A binder to this site on the Roadblock/LC7 domain-containing protein from a Euryarchaeota archaeon has to handle charge and grease side by side. Loops bearing arginine, lysine and aspartate lie among aliphatic residues and methionines, and covering the hydrocarbon risks taking water away from charged groups that then need new partners.

The target sequence is: MTMQAKEAIDKILHDLNNIRGIEASAALSRDGLLVSSTMTRNADILVAMSATMFGAAEVASRELDKGSLNRVIVETKNGLLIASGAGRKALLVVLVRDNSTLGHILLEMSKATEKMIDALENKGV

The starting binder is an antibody Fv: VH: QVQLVESGGGVAQPGRSLRLSCAASGFTFSSSNMHWVRQAPGKGLEWVAGINPKSLVTYYTDSVKGRFTISRDNSRSTLYLDINSLRAEDTAVYYCARLILIILPDAEDLWGLGTLVTVSS VL: DIQVTQSPSSLSAFVGDRVTITCRASQGIDIVVNWYQQKPGRAPKLLISSDGDLQRGVPSRFTASGSGTHFTLTISSLQPEDFATYYCQQWYGILGYAFGGGTKVDIK

Folding the sequences together gives this model.
Amino acid sequence: MTMQAKEAIDKILHDLNNIRGIEASAALSRDGLLVSSTMTRNADILVAMSATMFGAAEVASRELDKGSLNRVIVETKNGLLIASGAGRKALLVVLVRDNSTLGHILLEMSKATEKMIDALENKGV
Amino acid sequence: QVQLVESGGGVAQPGRSLRLSCAASGFTFSSSNMHWVRQAPGKGLEWVAGINPKSLVTYYTDSVKGRFTISRDNSRSTLYLDINSLRAEDTAVYYCARLILIILPDAEDLWGLGTLVTVSS
Amino acid sequence: DIQVTQSPSSLSAFVGDRVTITCRASQGIDIVVNWYQQKPGRAPKLLISSDGDLQRGVPSRFTASGSGTHFTLTISSLQPEDFATYYCQQWYGILGYAFGGGTKVDIK
Repeated sequence: MTMQAKEAIDKILHDLNNIRGIEASAALSRDGLLVSSTMTRNADILVAMSATMFGAAEVASRELDKGSLNRVIVETKNGLLIASGAGRKALLVVLVRDNSTLGHILLEMSKATEKMIDALENKGV
Repeated sequence: QVQLVESGGGVAQPGRSLRLSCAASGFTFSSSNMHWVRQAPGKGLEWVAGINPKSLVTYYTDSVKGRFTISRDNSRSTLYLDINSLRAEDTAVYYCARLILIILPDAEDLWGLGTLVTVSS
Repeated sequence: DIQVTQSPSSLSAFVGDRVTITCRASQGIDIVVNWYQQKPGRAPKLLISSDGDLQRGVPSRFTASGSGTHFTLTISSLQPEDFATYYCQQWYGILGYAFGGGTKVDIK
């Protein structure tokens, strides 16, 4: 990971966290390594478990002939964990405290993943 | 200097156990996914096991599940593979590796030179 | 276990030839495949991913592409130092990794 790509992803996550309802966000490799996080602690645990859940869901989706996995949503008593693909190498994970605007959150996540893909493709410029 | 150094290989009888160790230096071991990959003499590479930085997730190829245990000690920058119930087909050079999924100019895979395990009656 | 089939298992070619190696997965998650080079008596070395990312120091004559279950590595103009065995490798999430069976490239 170049410094420029890391900085771009840091900014993407910072901007995403300004969206109402989003508590925290993290970017990770699909094999579970932390790239960037807005969390103050436990980011390593979050990304490892999120990568595992996403990978399991991806296998299940293929085995059931449902095609490529779009996202994983974990609904808890106190919010949502949402994991989405950011190209074929990375994931975006968002913790949602207030899901009254879930449609907007999902849209902003989609924009963020597109920006992440661009940042990873322009690594080294 | 960035390196991985395996040790603990040797000759063992079927049904016995061995512990392989891998000493890491020159990089942040505690932030890396670590793996064991083996290669039988004259054969191809076989991924064996992997472990994430915090030891929360471990992965195994089917042929070793229940017999092999991957573990790590981040305070000693050391990766382990405990090989139990050894079989003749476990004969191989065992590599310690840092595998990467995202290829960047400054991010490189890292491999040790390997340690030979020979299982023979 | 996830199986990855690599072809051909071996080939011989002249310096300057174009060489293509194919990797197929029995089941595909549409993810990137990594390609490794291993010279005799040496540990493997990561070369390139199927989305075209080259490891530092890898010559541009190496290209890779593919998606789904079909992936290729191409050497556009084979050089004497390209004598090696080449492996594809896929990440399968909770199933772990798999390597192809390898392709030995001999230079005539």

All structures and outcomes here are computed rather than measured, with each effect inferred from how a model rates one predicted interface against another. Binder residues are marked HC or LC for the heavy or light chain, and numbering runs sequentially along each chain. Each round mutates the parent sequence, the best design up to that point.

## Round 1: LC 27 and 29

LC Q27E/I29L is predicted to leave binding about the same. Both CDR-L1 positions are peripheral: LC 27 trades a glancing contact with target E63 for one with R62, and LC 29 loses its faint touch on R62. A hydrogen bond from LC Y97 to target D31 also disappears without evident net cost. Neither mutation is kept.

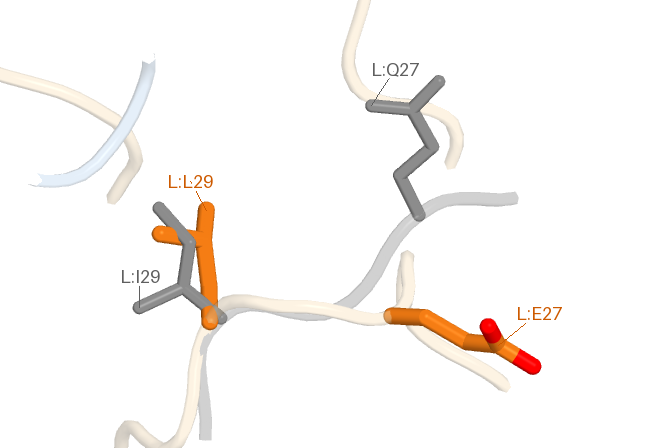
LC Q27E/I29L with the old binder laid onto the new pose, old side chains gray and new ones orange; target residues, blue in the close-ups, are too distant to appear here. Only one of the repeated predictions is pictured each time, with dashes for its possible hydrogen bonds; some don't hold up in repeat predictions, and the text doesn't count them.

## Round 2: HC 56 and 57

With HC L56I/V57L, the design is about as likely to bind, by the model. HC 56 extends its packing from target I45 to D44 and A48, while HC L57 settles against A48 and M49. The extra contact between CDR-H2 and this helical surface brings no clear benefit, so the parent sequence stands.

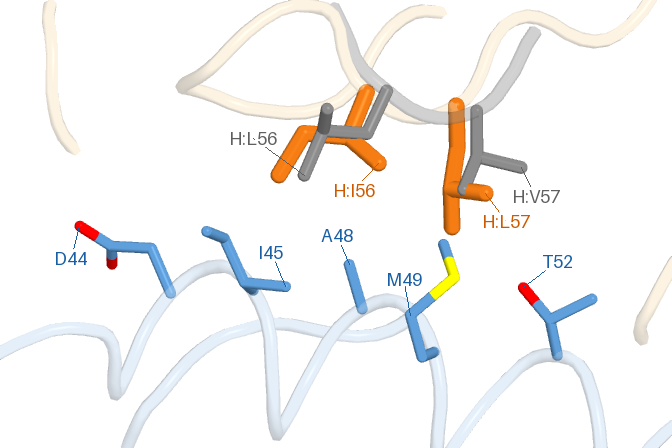
HC L56I/V57L beside target D44, I45, A48, M49 and T52.

## Round 3: HC 102 and LC 32

HC I102L with LC V32L is predicted to improve binding, and both enter the parent sequence. In CDR-H3, HC L102 keeps target S29 and K89 and also reaches L120, while LC L32 lies against R88 and K89 as the valine did. Next door, HC L101 gains packing on target K89 and backbone hydrogen bonds to D31 and K89, although LC D53 loses its salt bridge to K89. Replacing beta-branched side chains may let the loops seat better, but neither mutation can be credited alone.

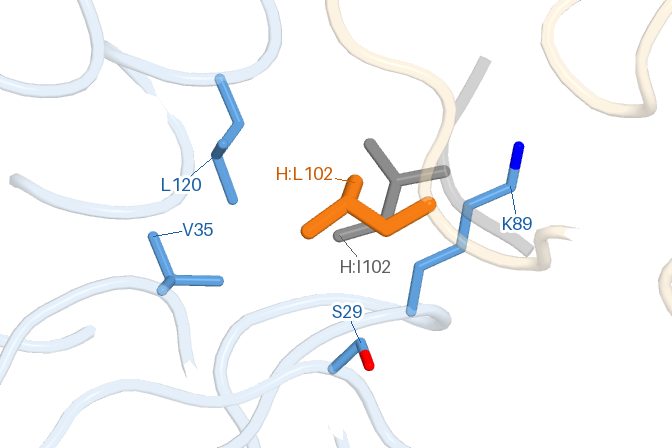
HC I102L among target S29, V35, K89 and L120.

## Round 4: HC 33 and 102

HC N33D/L102F is predicted to impair binding severely and is discarded. The model cannot place this variant reliably, leaving only the old contacts to reason from. HC N33 hydrogen-bonds to the side chain and backbone of target D31, so an aspartate would probably set acid against acid. The phenylalanine may also crowd the space by target S29, K89 and L120.

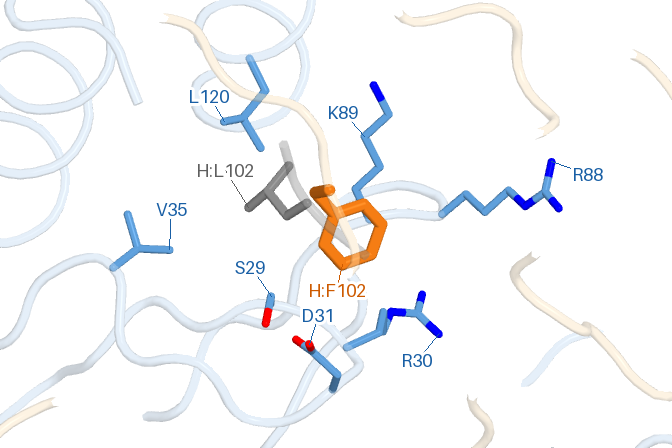
HC L102F with nearby target residues, including S29, V35, K89 and L120.

## Round 5: HC 100 and LC 52

Pairing HC I100S with LC G52D makes the design more likely to bind, by the model, and both are carried forward. Their own contacts hardly explain this: the serine only grazes target D31 and L33, where isoleucine grazed D31, and LC 52 has no persistent contact before or after. The effect may be indirect, since HC P105 gains packing on target M3 and LC I94 on D31, even as HC L101 gives up its backbone hydrogen bond to K89.

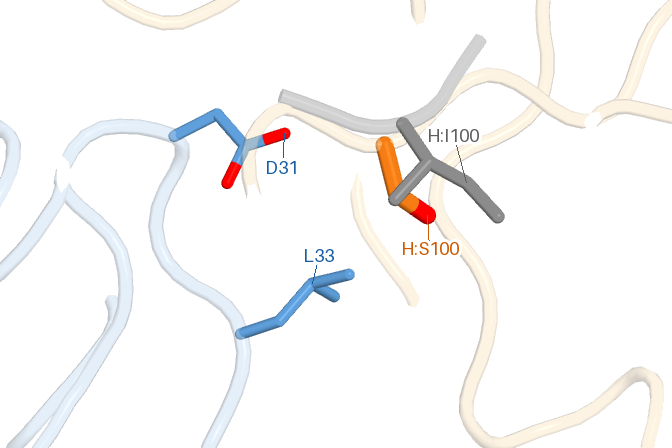
HC I100S near target D31 and L33.

## Round 6: HC 103 and LC 31

The combination of HC I103L and LC I31T is predicted to impair binding and is dropped. HC 103 keeps its main-chain hydrogen bond with the backbone of target M1. LC 31, however, loses its backbone hydrogen bond to target R88, and HC L101 stops packing on K89. That suggests a looser hold on the basic loop, though a cost from HC L103 cannot be excluded.

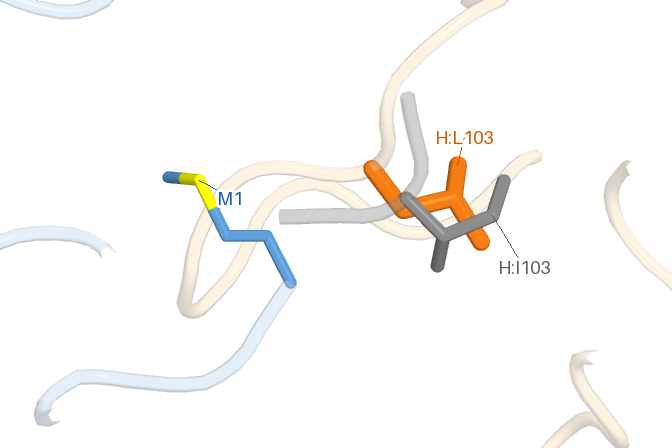
HC I103L next to target M1.

## Round 7: HC 104 and LC 30

HC L104R plus LC D30T leaves the design far less likely to bind, by the model. HC 104 moves from target M1 to L33, and LC 30 no longer rests against R88. The binder shifts, losing the backbone hydrogen bonds from HC L101 to target D31 and from HC I103 to M1. Charging a methionine's nonpolar partner and removing an acid beside an arginine could each contribute. The parent sequence is unchanged.

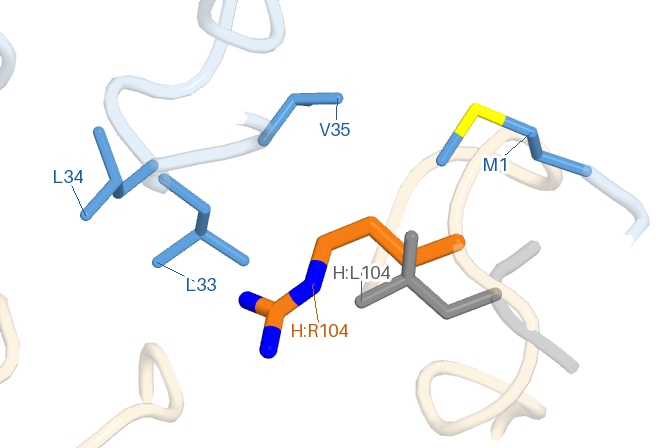
HC L104R with target M1, L33, L34 and V35.

## Round 8: HC 100 and LC 94

Introducing HC S100T and LC I94G is predicted to impair binding, so neither stays. The threonine skims target D31 and L33 much as serine does. The clearer change is in CDR-L3, where LC I94 packed against target D31 and T52 and glycine merely brushes R30 and D31. Losing that side chain is the likelier cause.

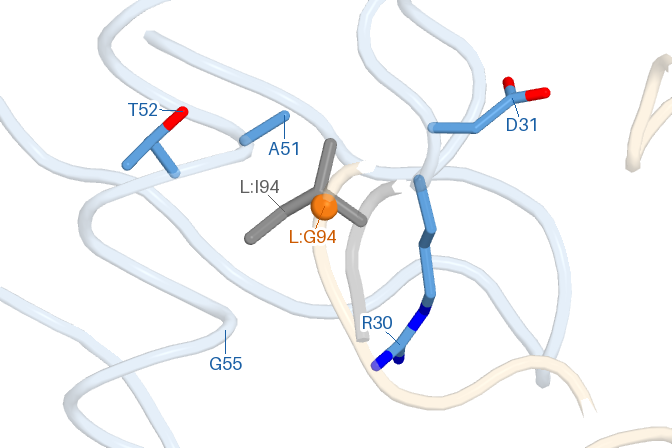
LC I94G facing target R30, D31, A51, T52 and G55.

## Round 9: HC 101 and LC 28

A design carrying HC L101F and LC G28E is much less likely to bind, by the model, and is set aside. HC L101 fits against target R30, D31 and K89, with a backbone hydrogen bond to D31; phenylalanine retains only marginal contact with D31 and K89. LC E28 gains a backbone hydrogen bond to target R62, apparently too little to offset a ring that sits poorly between the two target loops.

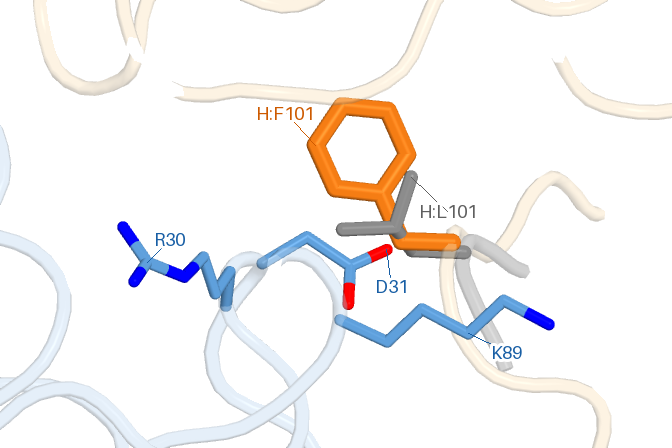
HC L101F beside target R30, D31 and K89.

## Round 10: LC 30 and 50

LC D30G/S50R is predicted to impair binding greatly and is not retained. No dependable structure of the complex emerges. In the parent sequence, LC D30 lies against target R88 and LC S50 just reaches K89, so removing an acid while adding an arginine plausibly makes this face repel the basic loop.

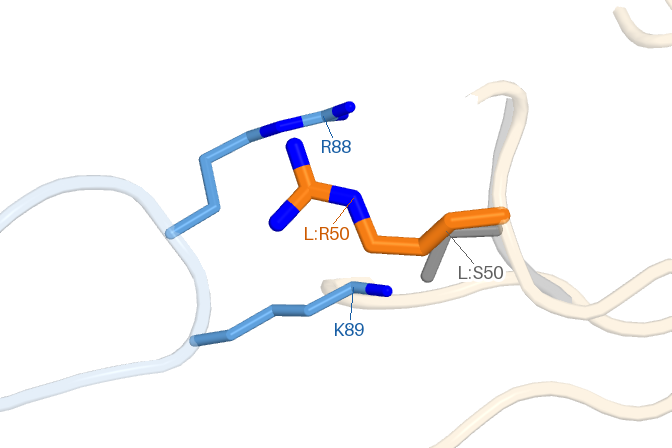
LC S50R, with the variant laid onto the earlier design's pose, near target R88 and K89.

## Round 11: HC 101 and 103

HC L101F/I103Q makes the design far less likely to bind, by the model, and is rejected. HC Q103 preserves the backbone pairing with target M1. HC F101 this time keeps its hydrogen bond to target D31 and packs against D31 and K89, but again loses R30. These modest changes do not fully explain so large a drop, although the phenylalanine shared with round 9 is a natural suspect.

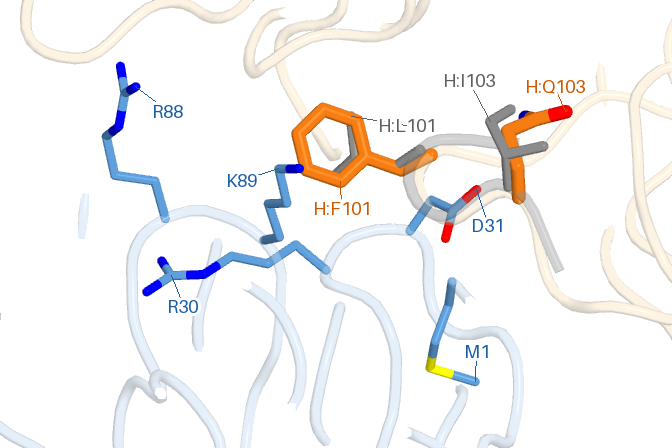
HC L101F/I103Q with target M1, R30, D31, R88 and K89.

## Round 12: HC 102 and LC 51

HC L102N with LC D51N is predicted to have little effect on binding, and the parent sequence remains. HC 102 gives up its packing on target S29 and K89, and LC 51 loses its salt bridge, which in the parent sequence is to R88. Meanwhile HC I103 moves onto target S29, V35 and K89. This neighbour may compensate for the leucine, and the salt bridge appears dispensable in this setting.

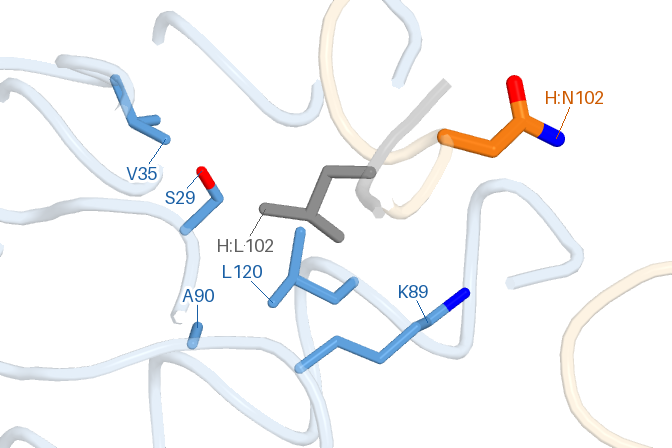
HC L102N among target S29, V35, K89, A90 and L120.

## Round 13: HC 101 and LC 32

Together, HC L101R and LC L32Y are predicted to impair binding sharply, and both are dropped. The arginine contacts target D31 without forming a salt bridge, and loses R30, K89 and the backbone hydrogen bond. LC Y32 hydrogen-bonds to the backbone of target R88 but leaves K89, and the binder changes position. Although target D31 might seem to invite a cation, its basic neighbours probably discourage one.

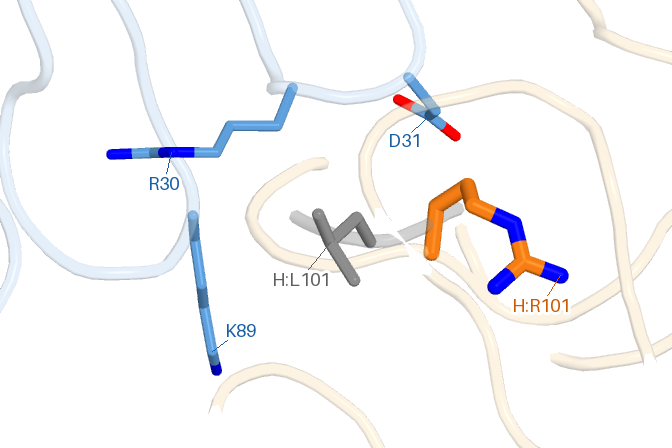
HC L101R next to target R30, D31 and K89.

## Round 14: HC 102 and 105

After HC L102G/P105E, the design is less likely to bind, by the model, and is not taken forward. Glycine abandons target S29 and K89, which HC I103 again takes over. HC P105 packed against target M1 and M3, whereas glutamate scarcely reaches M1. Since round 12 tolerates losing the leucine, the proline may matter more, though both mutations could also make CDR-H3 floppier.

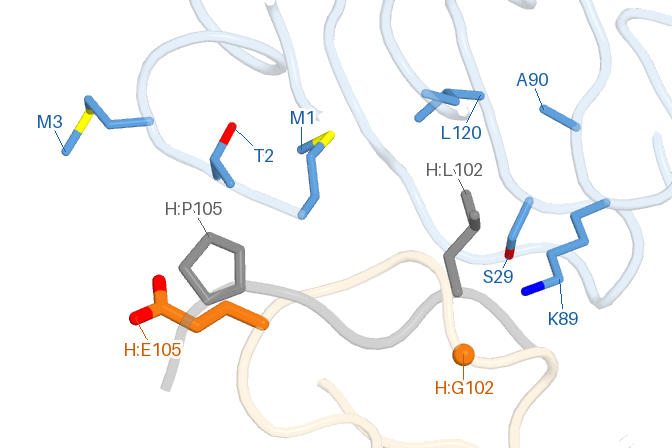
HC L102G/P105E with target residues including M1, M3, S29 and K89.

## Round 15: HC 100 and LC 94

HC S100M combined with LC I94E is predicted to impair binding heavily, leaving the parent sequence in place. The methionine finds no lasting contact, and nearby HC L102 comes off target S29 and K89. LC 94 exchanges its packing on target D31 and T52 for light touches on A51 and T52. A carboxylate near target D31 may be unfavorable, and added bulk at HC 100 may reshape CDR-H3.

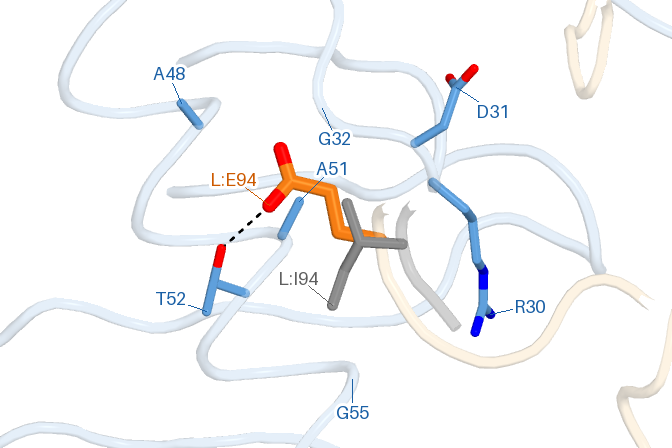
LC I94E near target residues including R30, D31, A51 and T52.

## Round 16: HC 31 and LC 31

With HC S31R and LC I31D, the design is less likely to bind, by the model, and neither is adopted. HC 31 stays at the fringe of target L33. LC 31 loses its backbone hydrogen bond to target R88, while HC L101 stops packing on K89 and LC I94 on target D31. The same losses appear in round 6, suggesting that LC I31 helps position its own backbone and the surrounding interface.

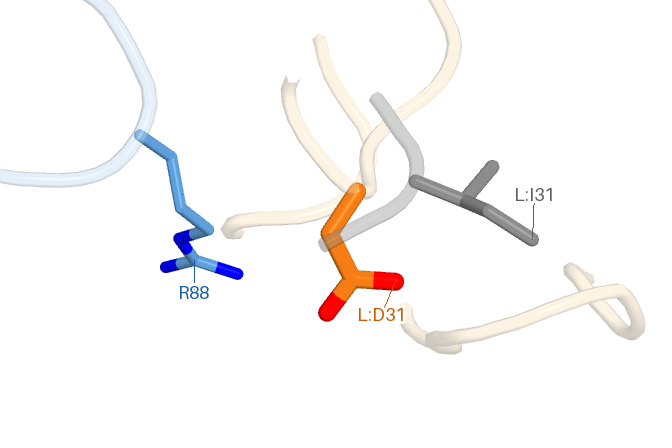
LC I31D beside target R88.

## What this target asks of a binder

The best design is the parent sequence from round 5, carrying HC I100S/I102L and LC V32L/G52D. By the model, it is far more likely to bind than the starting Fv, and its interface is predicted with confidence.

Its sequence is: VH: QVQLVESGGGVAQPGRSLRLSCAASGFTFSSSNMHWVRQAPGKGLEWVAGINPKSLVTYYTDSVKGRFTISRDNSRSTLYLDINSLRAEDTAVYYCARLSLLILPDAEDLWGLGTLVTVSS VL: DIQVTQSPSSLSAFVGDRVTITCRASQGIDILVNWYQQKPGRAPKLLISSDDDLQRGVPSRFTASGSGTHFTLTISSLQPEDFATYYCQQWYGILGYAFGGGTKVDIK

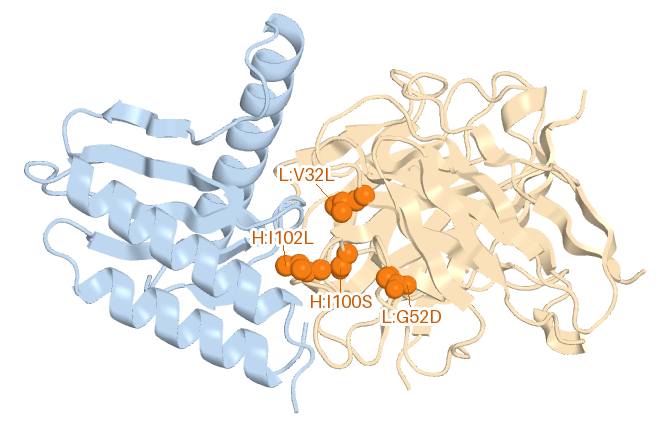
The whole final complex, with the target pale blue, the binder pale orange and the side chains of HC I100S/I102L and LC V32L/G52D as orange spheres.

The predictions favor aliphatic side chains laid against the target's charged loops, probably using the hydrocarbon stems of arginine and lysine, with neutral groups supplying hydrogen bonds. At the center, HC L101 spans target R30, D31 and K89, the amide of HC N33 bonds to D31, LC W91 covers R30, and LC I94 bridges D31 and T52. Around target R88 and K89, the preferred arrangement is nonpolar LC I31 and LC L32 beside acidic LC D30. At the target's N-terminal methionines, it is nonpolar HC L104 and HC P105, with a backbone hydrogen bond from HC I103. A small serine suits HC 100, and leucine suits HC 102, though it appears replaceable there.

The predictions disfavor an aromatic or basic residue at HC 101, acids near target D31, a more positive surface opposite target R88 and K89, polar replacements at LC 31, and charges against the methionines. Extra packing from CDR-H2 brings no evident gain. Because every round changes two residues, these single-position preferences remain inferences, best supported where a pattern recurs, as at HC 101, LC 31 and LC 94.